The target is a DUF892 family protein from Acidianus: MNDSDTQVNIALTHFETLIEDHSTYLNELENLSAIPQMDMDRVMRIIKRMRKIRKDLELGINTILTHIDSVGNSRIKEEAIGIISYLNIVGFKDEKEILQKLSTQAKEMGYDINVDDDIKQIDNILSKISKISL

The starting binder is a nanobody, numbered sequentially along its chain: EVQLVESGGGVVQPGGSLRLSCAASGFTFRWGDSYWYRQAAGIERELIARIKVSRSTSYVDSVKGRFTISRDNSENTMYLQMNSLRAEDTGLYYCAKEYITRSNILEIIWGQGTLVTVSS

In silico complex, binder last:
């Protein structure tokens, strides 16, 4: 197992928990958004937690992007591509959509939750990972 | 090649239990949502259970408390535990899975189905 195999494999060991936590928080935000009097304190706490998860996902993604072409183990390479594809098509797309929905709902309630930087970071990540599928 | 294969269907008396399995090959269950559907004769397929990547589950009201969906990522297999079976649960049971193609297209992969018959 070469150094790139090792680096990507280390990143992969963290992704399962990160993606499960990410999905859990997305589900919580969806549930909160369905309640007419949305609990703004809980929404903001979840958004703060998702910022840390997104940062940790981005770090793992950067490791994959740096090393993927030098990965010799086909299982490691295939798993890394699968995670990137999931985040590209489902994970980050869903995060962006719920943040936009929450921003609109918050404004209707008189709040500005200020997620423009979050959406910009998501768009930057999506731009980077959309290229790896080729 | 990607496919899902169900197993565990059969004939059971009312009040009995069955455990259905759905094994994936050519891809992994850990990414994307997974589903169980059933189809009674003359009726469209009905979604009955869903398990998300988060392992959060949801069920149609008619099976809540009786059926349990679960996932074993190490065996690349999803399960449906069916308890307190009723005649109305008779039908063809399908597993389905979100799958992302190499062209980054989200598709639903379907199994062939396994028959469950609940009869006195």
């Amino acid at each position: 197992m070469n150094d790139s195999d090792t680096q990507v494999n280390i990143a992969l060991t963290h992704f399962e928990t990160l993606i499960e936590d990410h999905s859990t928080y997305l589900n919580e935000l969806e549930n909160l958004s369905a309640i007419p009097q949305m609990d703004m304190d809980r929404v903001m706490r979840i958004i703060k937690r998702m910022r840390k998860i997104r940062k940790d996902l981005e770090l793992g993604i950067n490791t994959i992007l740096t090393h993927i072409d030098s990965v010799g183990n086909s299982r490691i390479k295939e798993e890394a591509i699968g995670i990137i594809s999931y985040l590209n098509i489902v994970g980050f797309k869903d995060e962006k959509e719920i943040l936009q929905k929450l921003s609109t709902q918050a404004k209707e309630m008189g709040y500005d939750i200020n997620v423009d930087d979050d959406i910009k970071q998501i768009d930057n990540i999506l731009s980077k990972i959309s290229k790896i599928s080729l | 090649e990607v496919q899902l294969v169900e197993s565990g269907g059969g004939v059971v008396q009312p009040g009995g239990s069955l455990r259905l399995s759905c094994a994936a090959s050519g891809f992994t269950f850990r990414w994307g949502d997974s589903y169980w559907y059933r189809q009674a004769a003359g009726i469209e397929r009905e979604l009955i259970a869903r398990i998300k990547v988060s392992r959060s589950t949801s069920y149609v009201d008619s099976v809540k408390g009786r059926f349990t969906i679960s996932r074993d990522n190490s065996e690349n297999t999803m399960y449906l535990q069916m308890n307190s079976l009723r005649a109305e649960d008779t039908g063809l049971y399908y597993c389905a899975k979100e799958y992302i193609t190499r062209s980054n297209i989200l598709e639903i992969i379907w199994g062939q189905g396994t028959l469950v018959t609940v009869s006195s």

However plausible they seem, all structures and binding effects here are computed predictions, not measurements.

What happens when the binder's Trp31 goes to Gln in CDR1 and Val53 to Lys in CDR2?

Result: The mutant is less likely to bind, by the model, and the start remains the parent sequence. Trp31 rests against the target's Ile19, Ile83 and Tyr86, and Val53 against its Ser23 and Tyr86. The mutant cannot be placed reliably, but polar side chains probably suit this largely hydrophobic patch poorly.

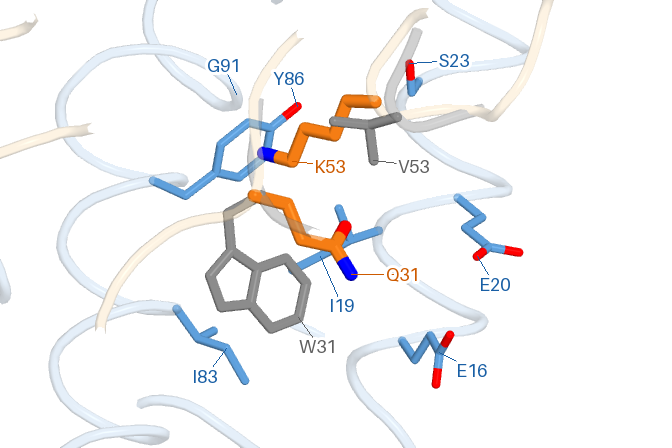
Trp31 to Gln and Val53 to Lys, laid onto the parent's pose, with old side chains gray, new ones orange and target residues, including Ile19 and Tyr86, blue. The close-ups each come from a single predicted structure, whose polar contacts are dashed; a bond that most other predictions lack is treated as absent in the text.

How does the binder fare with Arg55 to Tyr in CDR2 and Ile100 to Leu in CDR3?

Result: The pair is predicted to be harmful and is dropped. Arg55 forms a salt bridge with target Glu20, while Ile100 lies against target Ser85, Tyr86 and Ile89. The new contacts are uncertain, and either lost charge or altered branching could be responsible.

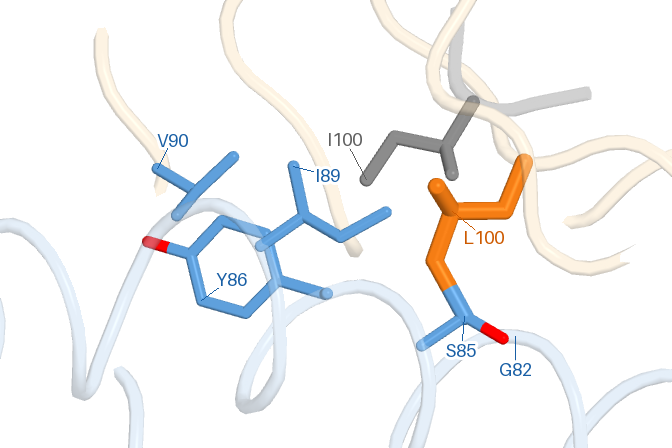
Ile100 to Leu beside target Ser85, Tyr86 and Ile89.

What about Arg102 to Glu and Leu106 to Pro, both in CDR3?

Result: By the model, binding is less likely, so the parent sequence stands. Arg102 pairs with target Glu78, and Leu106 grazes target Ile89 and Val90. No dependable structure emerges, though glutamate might repel Glu78 and proline might distort the loop.

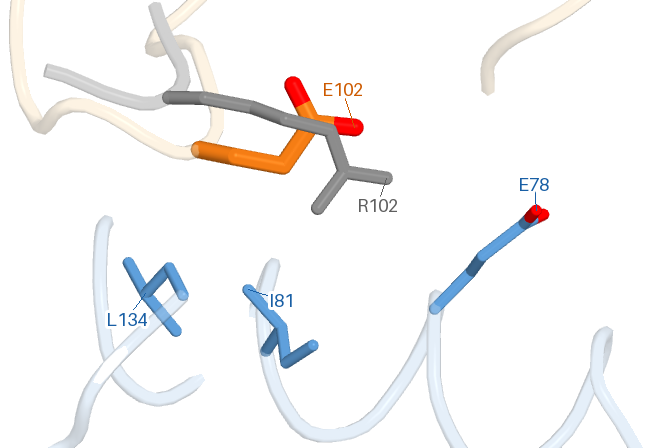
Arg102 to Glu with target Glu78, Ile81 and Leu134.

What does Asn104 to Gln do on its own in CDR3?

Result: This edit is predicted to be helpful and enters the parent sequence. Asn104 hydrogen-bonds to target Ser85 and Ser133. Glutamine bonds to target Ser85 and Asn88, keeps the contact with Ile89 and adds packing against Ser85. Its extra methylene may position the amide better along this helix.

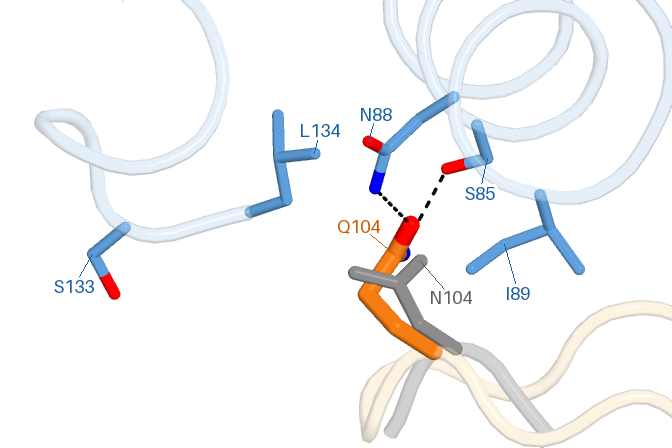
Asn104 to Gln among target Ser85, Asn88, Ile89 and Ser133.

How does CDR3 respond to Ile100 to Trp together with Arg102 to Met?

Result: The mutant is far less likely to bind, by the model, and is set aside. Its placement is unresolved. Tryptophan may be too bulky for isoleucine's spot by target Tyr86 and Ile89, and methionine cannot keep the salt bridge to target Glu78.

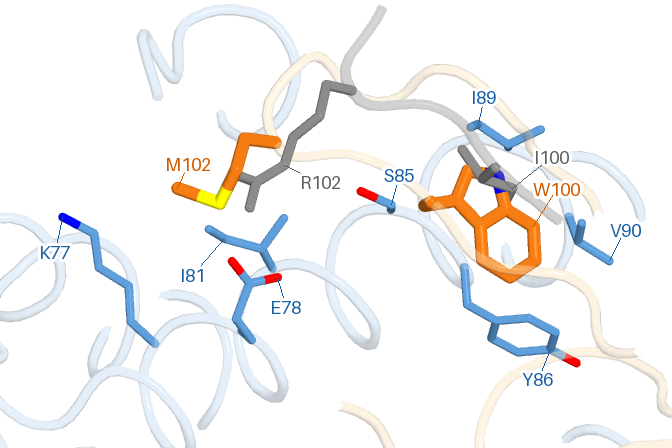
Ile100 to Trp and Arg102 to Met near target Glu78, Tyr86 and Ile89.

What follows from Gly26 to Asn in CDR1 and Ile100 to Val in CDR3?

Result: The model makes this mutant more likely to bind, and it becomes the parent sequence. Position 26 has no lasting target contact before or after. Valine keeps target Ser85 and Ile89 but loses Tyr86, while binder Arg71 pairs with target Glu20 and binder Arg102 meets target Ile81. The contacts do not reveal which edit helps.

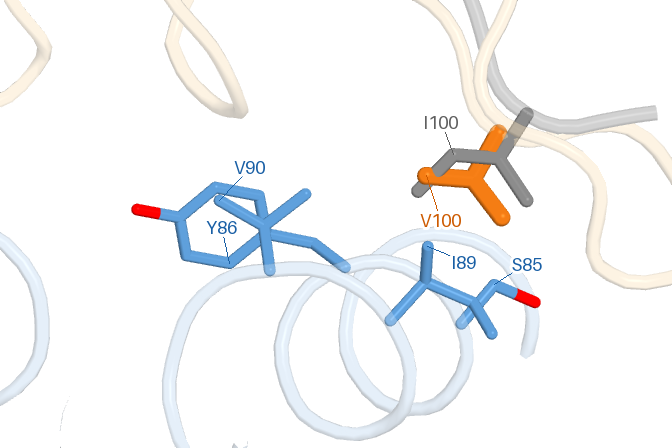
Ile100 to Val facing target Ser85, Tyr86 and Ile89.

What if CDR1 takes Arg30 to Glu and Trp31 to Tyr?

Result: These edits are predicted to be very harmful, and neither is kept. Arg30's salt bridges to target Glu16 and Glu79 vanish, and those acids plausibly repel the new glutamate. Tyrosine retains target Ile83 and Tyr86 but lacks tryptophan's contacts with Glu16 and Ile19.

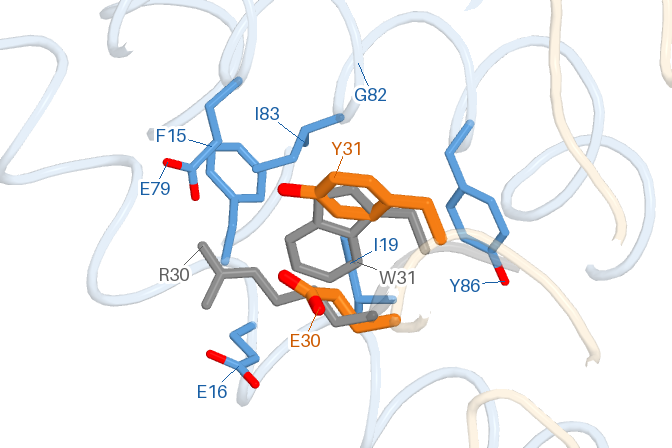
Arg30 to Glu and Trp31 to Tyr with target Glu16, Ile19, Glu79 and Tyr86.

How do the binder edits Arg30 to Val and Gln104 to Arg compare with the parent sequence?

Result: They make binding less likely, by the model, and are discarded. Valine still touches target Glu16 but forms neither salt bridge. Arg104 keeps target Ile89 and reaches the backbone of Ile129, giving up hydrogen bonds to Ser85 and Asn88. Either loss could matter.

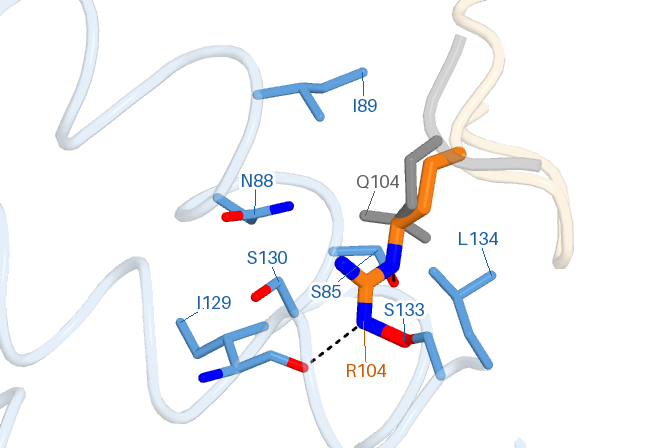
Gln104 to Arg with target Ser85, Asn88, Ile89 and Ile129.

What comes of Ser54 to Gly in CDR2 and Val100 to Ile in CDR3?

Result: The combination is predicted to be helpful, and both edits carry forward. Ser54's packing on target Ser23 and Thr24 goes, but the backbone now hydrogen-bonds to both instead of Ser23 alone, perhaps because glycine lets the loop settle closer. Isoleucine regains target Tyr86. Neither edit can be credited separately.

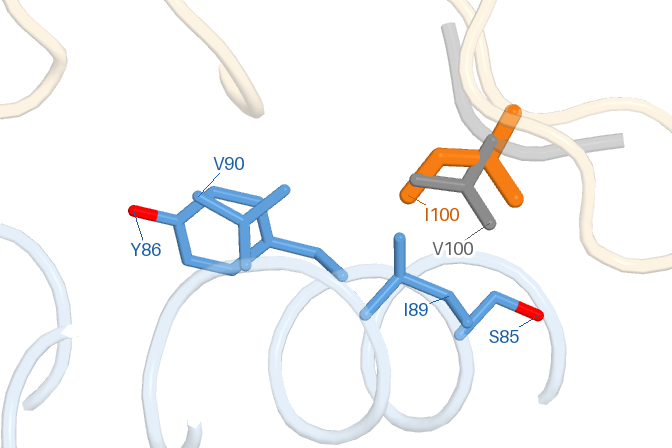
Val100 to Ile beside target Ser85, Tyr86 and Ile89.

What is the effect of Gly54 to Val and Ser56 to Met in CDR2?

Result: By the model, binding becomes far less likely, and the parent sequence stays. Valine contacts target Glu20 and Ser23 without glycine's backbone hydrogen bonds. Methionine lies against target Thr24 and Asn27 but loses serine's hydrogen bond to Asn27. Binder Val53 also leaves target Ile19, Glu20 and Ser23, suggesting that added bulk displaces the loop.

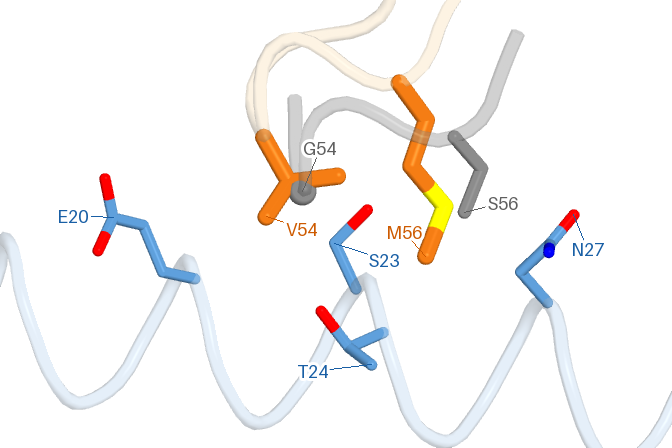
Gly54 to Val and Ser56 to Met along target Glu20, Ser23, Thr24 and Asn27.

Where do Arg30 to Asn and Ile100 to Ala leave the binder?

Result: It is less likely to bind, by the model, so both edits are dropped. Short, neutral asparagine loses the contact with target Glu16 and the salt bridge to Glu79. Alanine keeps target Ser85 and Ile89 but seems too small to reach Tyr86.

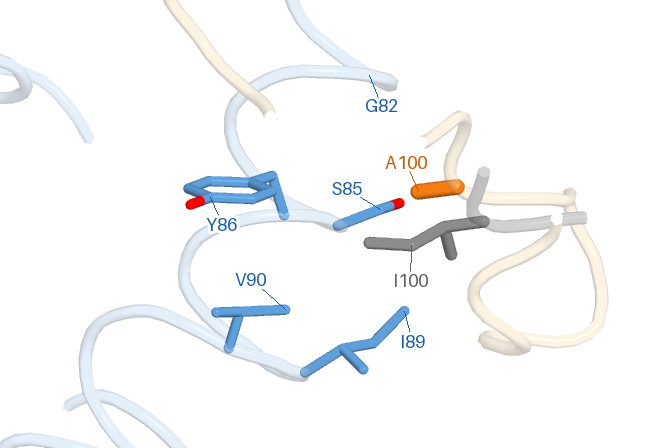
Ile100 to Ala near target Ser85, Tyr86 and Ile89.

What if Arg30 to Asn comes with Gly32 to Tyr in CDR1?

Result: This pairing is predicted to be harmful and is not retained. Position 30 again disengages. Tyrosine presses against target Tyr86, which glycine only brushes, but binder Trp31 loses that same residue, so the two binder rings may compete.

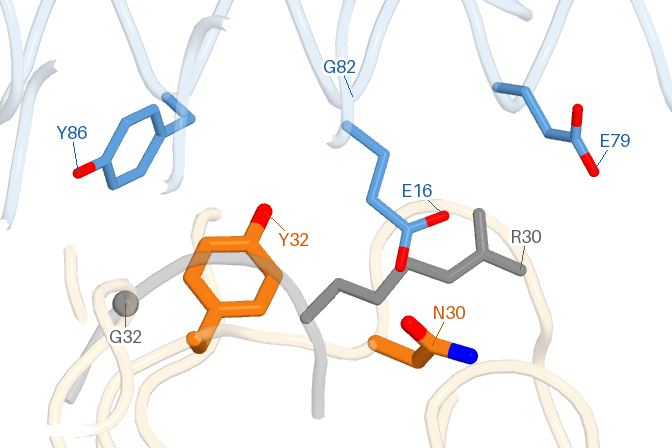
Arg30 to Asn and Gly32 to Tyr with target Glu16, Glu79 and Tyr86.

How does Arg55 to Asn fare alone in CDR2?

Result: The model rates the mutant less likely to bind, leaving the parent sequence unchanged. Arg55 only skims target Glu20 here, and asparagine finds no steady partner. Binder Val53 loses target Ile19, Glu20 and Ser23, so arginine may help indirectly by positioning the loop.

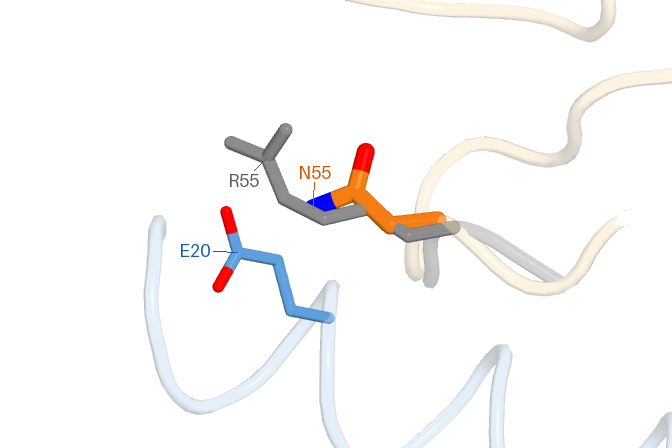
Arg55 to Asn with target Glu20.

What do Arg30 to Asn and Ile100 to Phe do together in the binder?

Result: They are predicted to be harmful and are left out. Phenylalanine keeps isoleucine's partners and adds target Val90, but asparagine loses the bridge to target Glu79 and scarcely reaches Glu16. Since every mutant replacing Arg30 fares worse, phenylalanine itself may not be at fault.

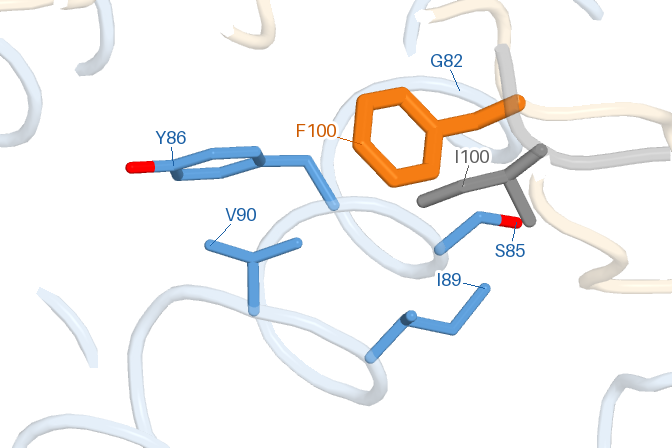
Ile100 to Phe beside target Tyr86, Ile89 and Val90.

What does Gly32 to His do alone in CDR1?

Result: The mutant is less likely to bind, by the model, and is not adopted. Histidine makes fuller contact with target Tyr86 than glycine does, but binder Trp31 and Ile100 both lose that ring. As with tyrosine, a large side chain here appears to displace more useful contacts.

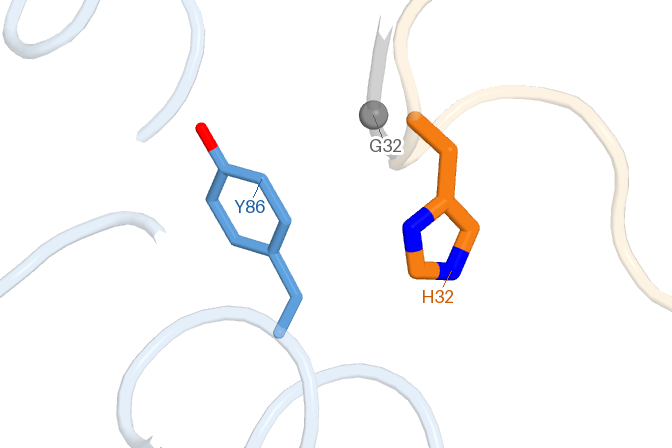
Gly32 to His with target Tyr86.

The best design overall differs from the start by Gly26 to Asn, Ser54 to Gly and Asn104 to Gln. By the model, it is far more likely to bind than the start, with a moderately confident interface: EVQLVESGGGVVQPGGSLRLSCAASNFTFRWGDSYWYRQAAGIERELIARIKVGRSTSYVDSVKGRFTISRDNSENTMYLQMNSLRAEDTGLYYCAKEYITRSQILEIIWGQGTLVTVSS

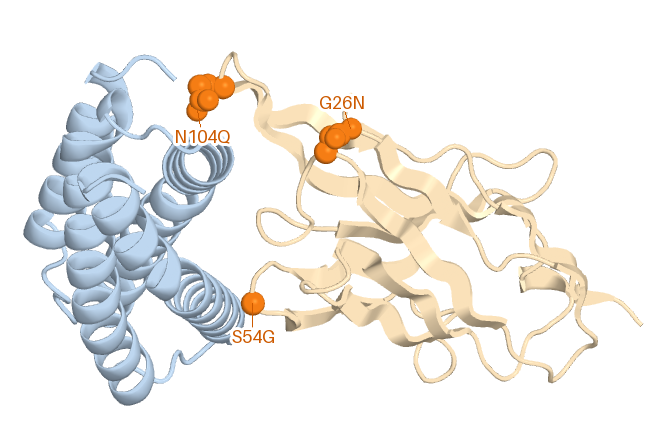
The final complex, with the target pale blue, the binder pale orange and side chains that differ from the start as orange spheres.

The predictions favor a binder that covers the target's Ile19, Ile83, Tyr86, Ile89 and Val90 with hydrophobic side chains, here Trp31, Val53, Ile100 and Leu106. They also favor positive charge facing the target's acids, with binder Arg30 near Glu16 and Glu79, and binder Arg55 and Arg71 near Glu20. Hydrogen bonds complete the interface, from binder Gln104 to target Ser85, from binder Ser56 to target Asn27, and from the binder's Gly54 backbone to target Ser23 and Thr24.

Single edits support Gln104, Arg55 and Gly32 in the binder, while the other preferences rest on paired edits or modelled contacts. The predictions argue against removing the charge at binder positions 30 or 55, making 31 and 53 polar, and adding bulk at 32 or at 54 and 56, where new contacts come at the expense of existing ones.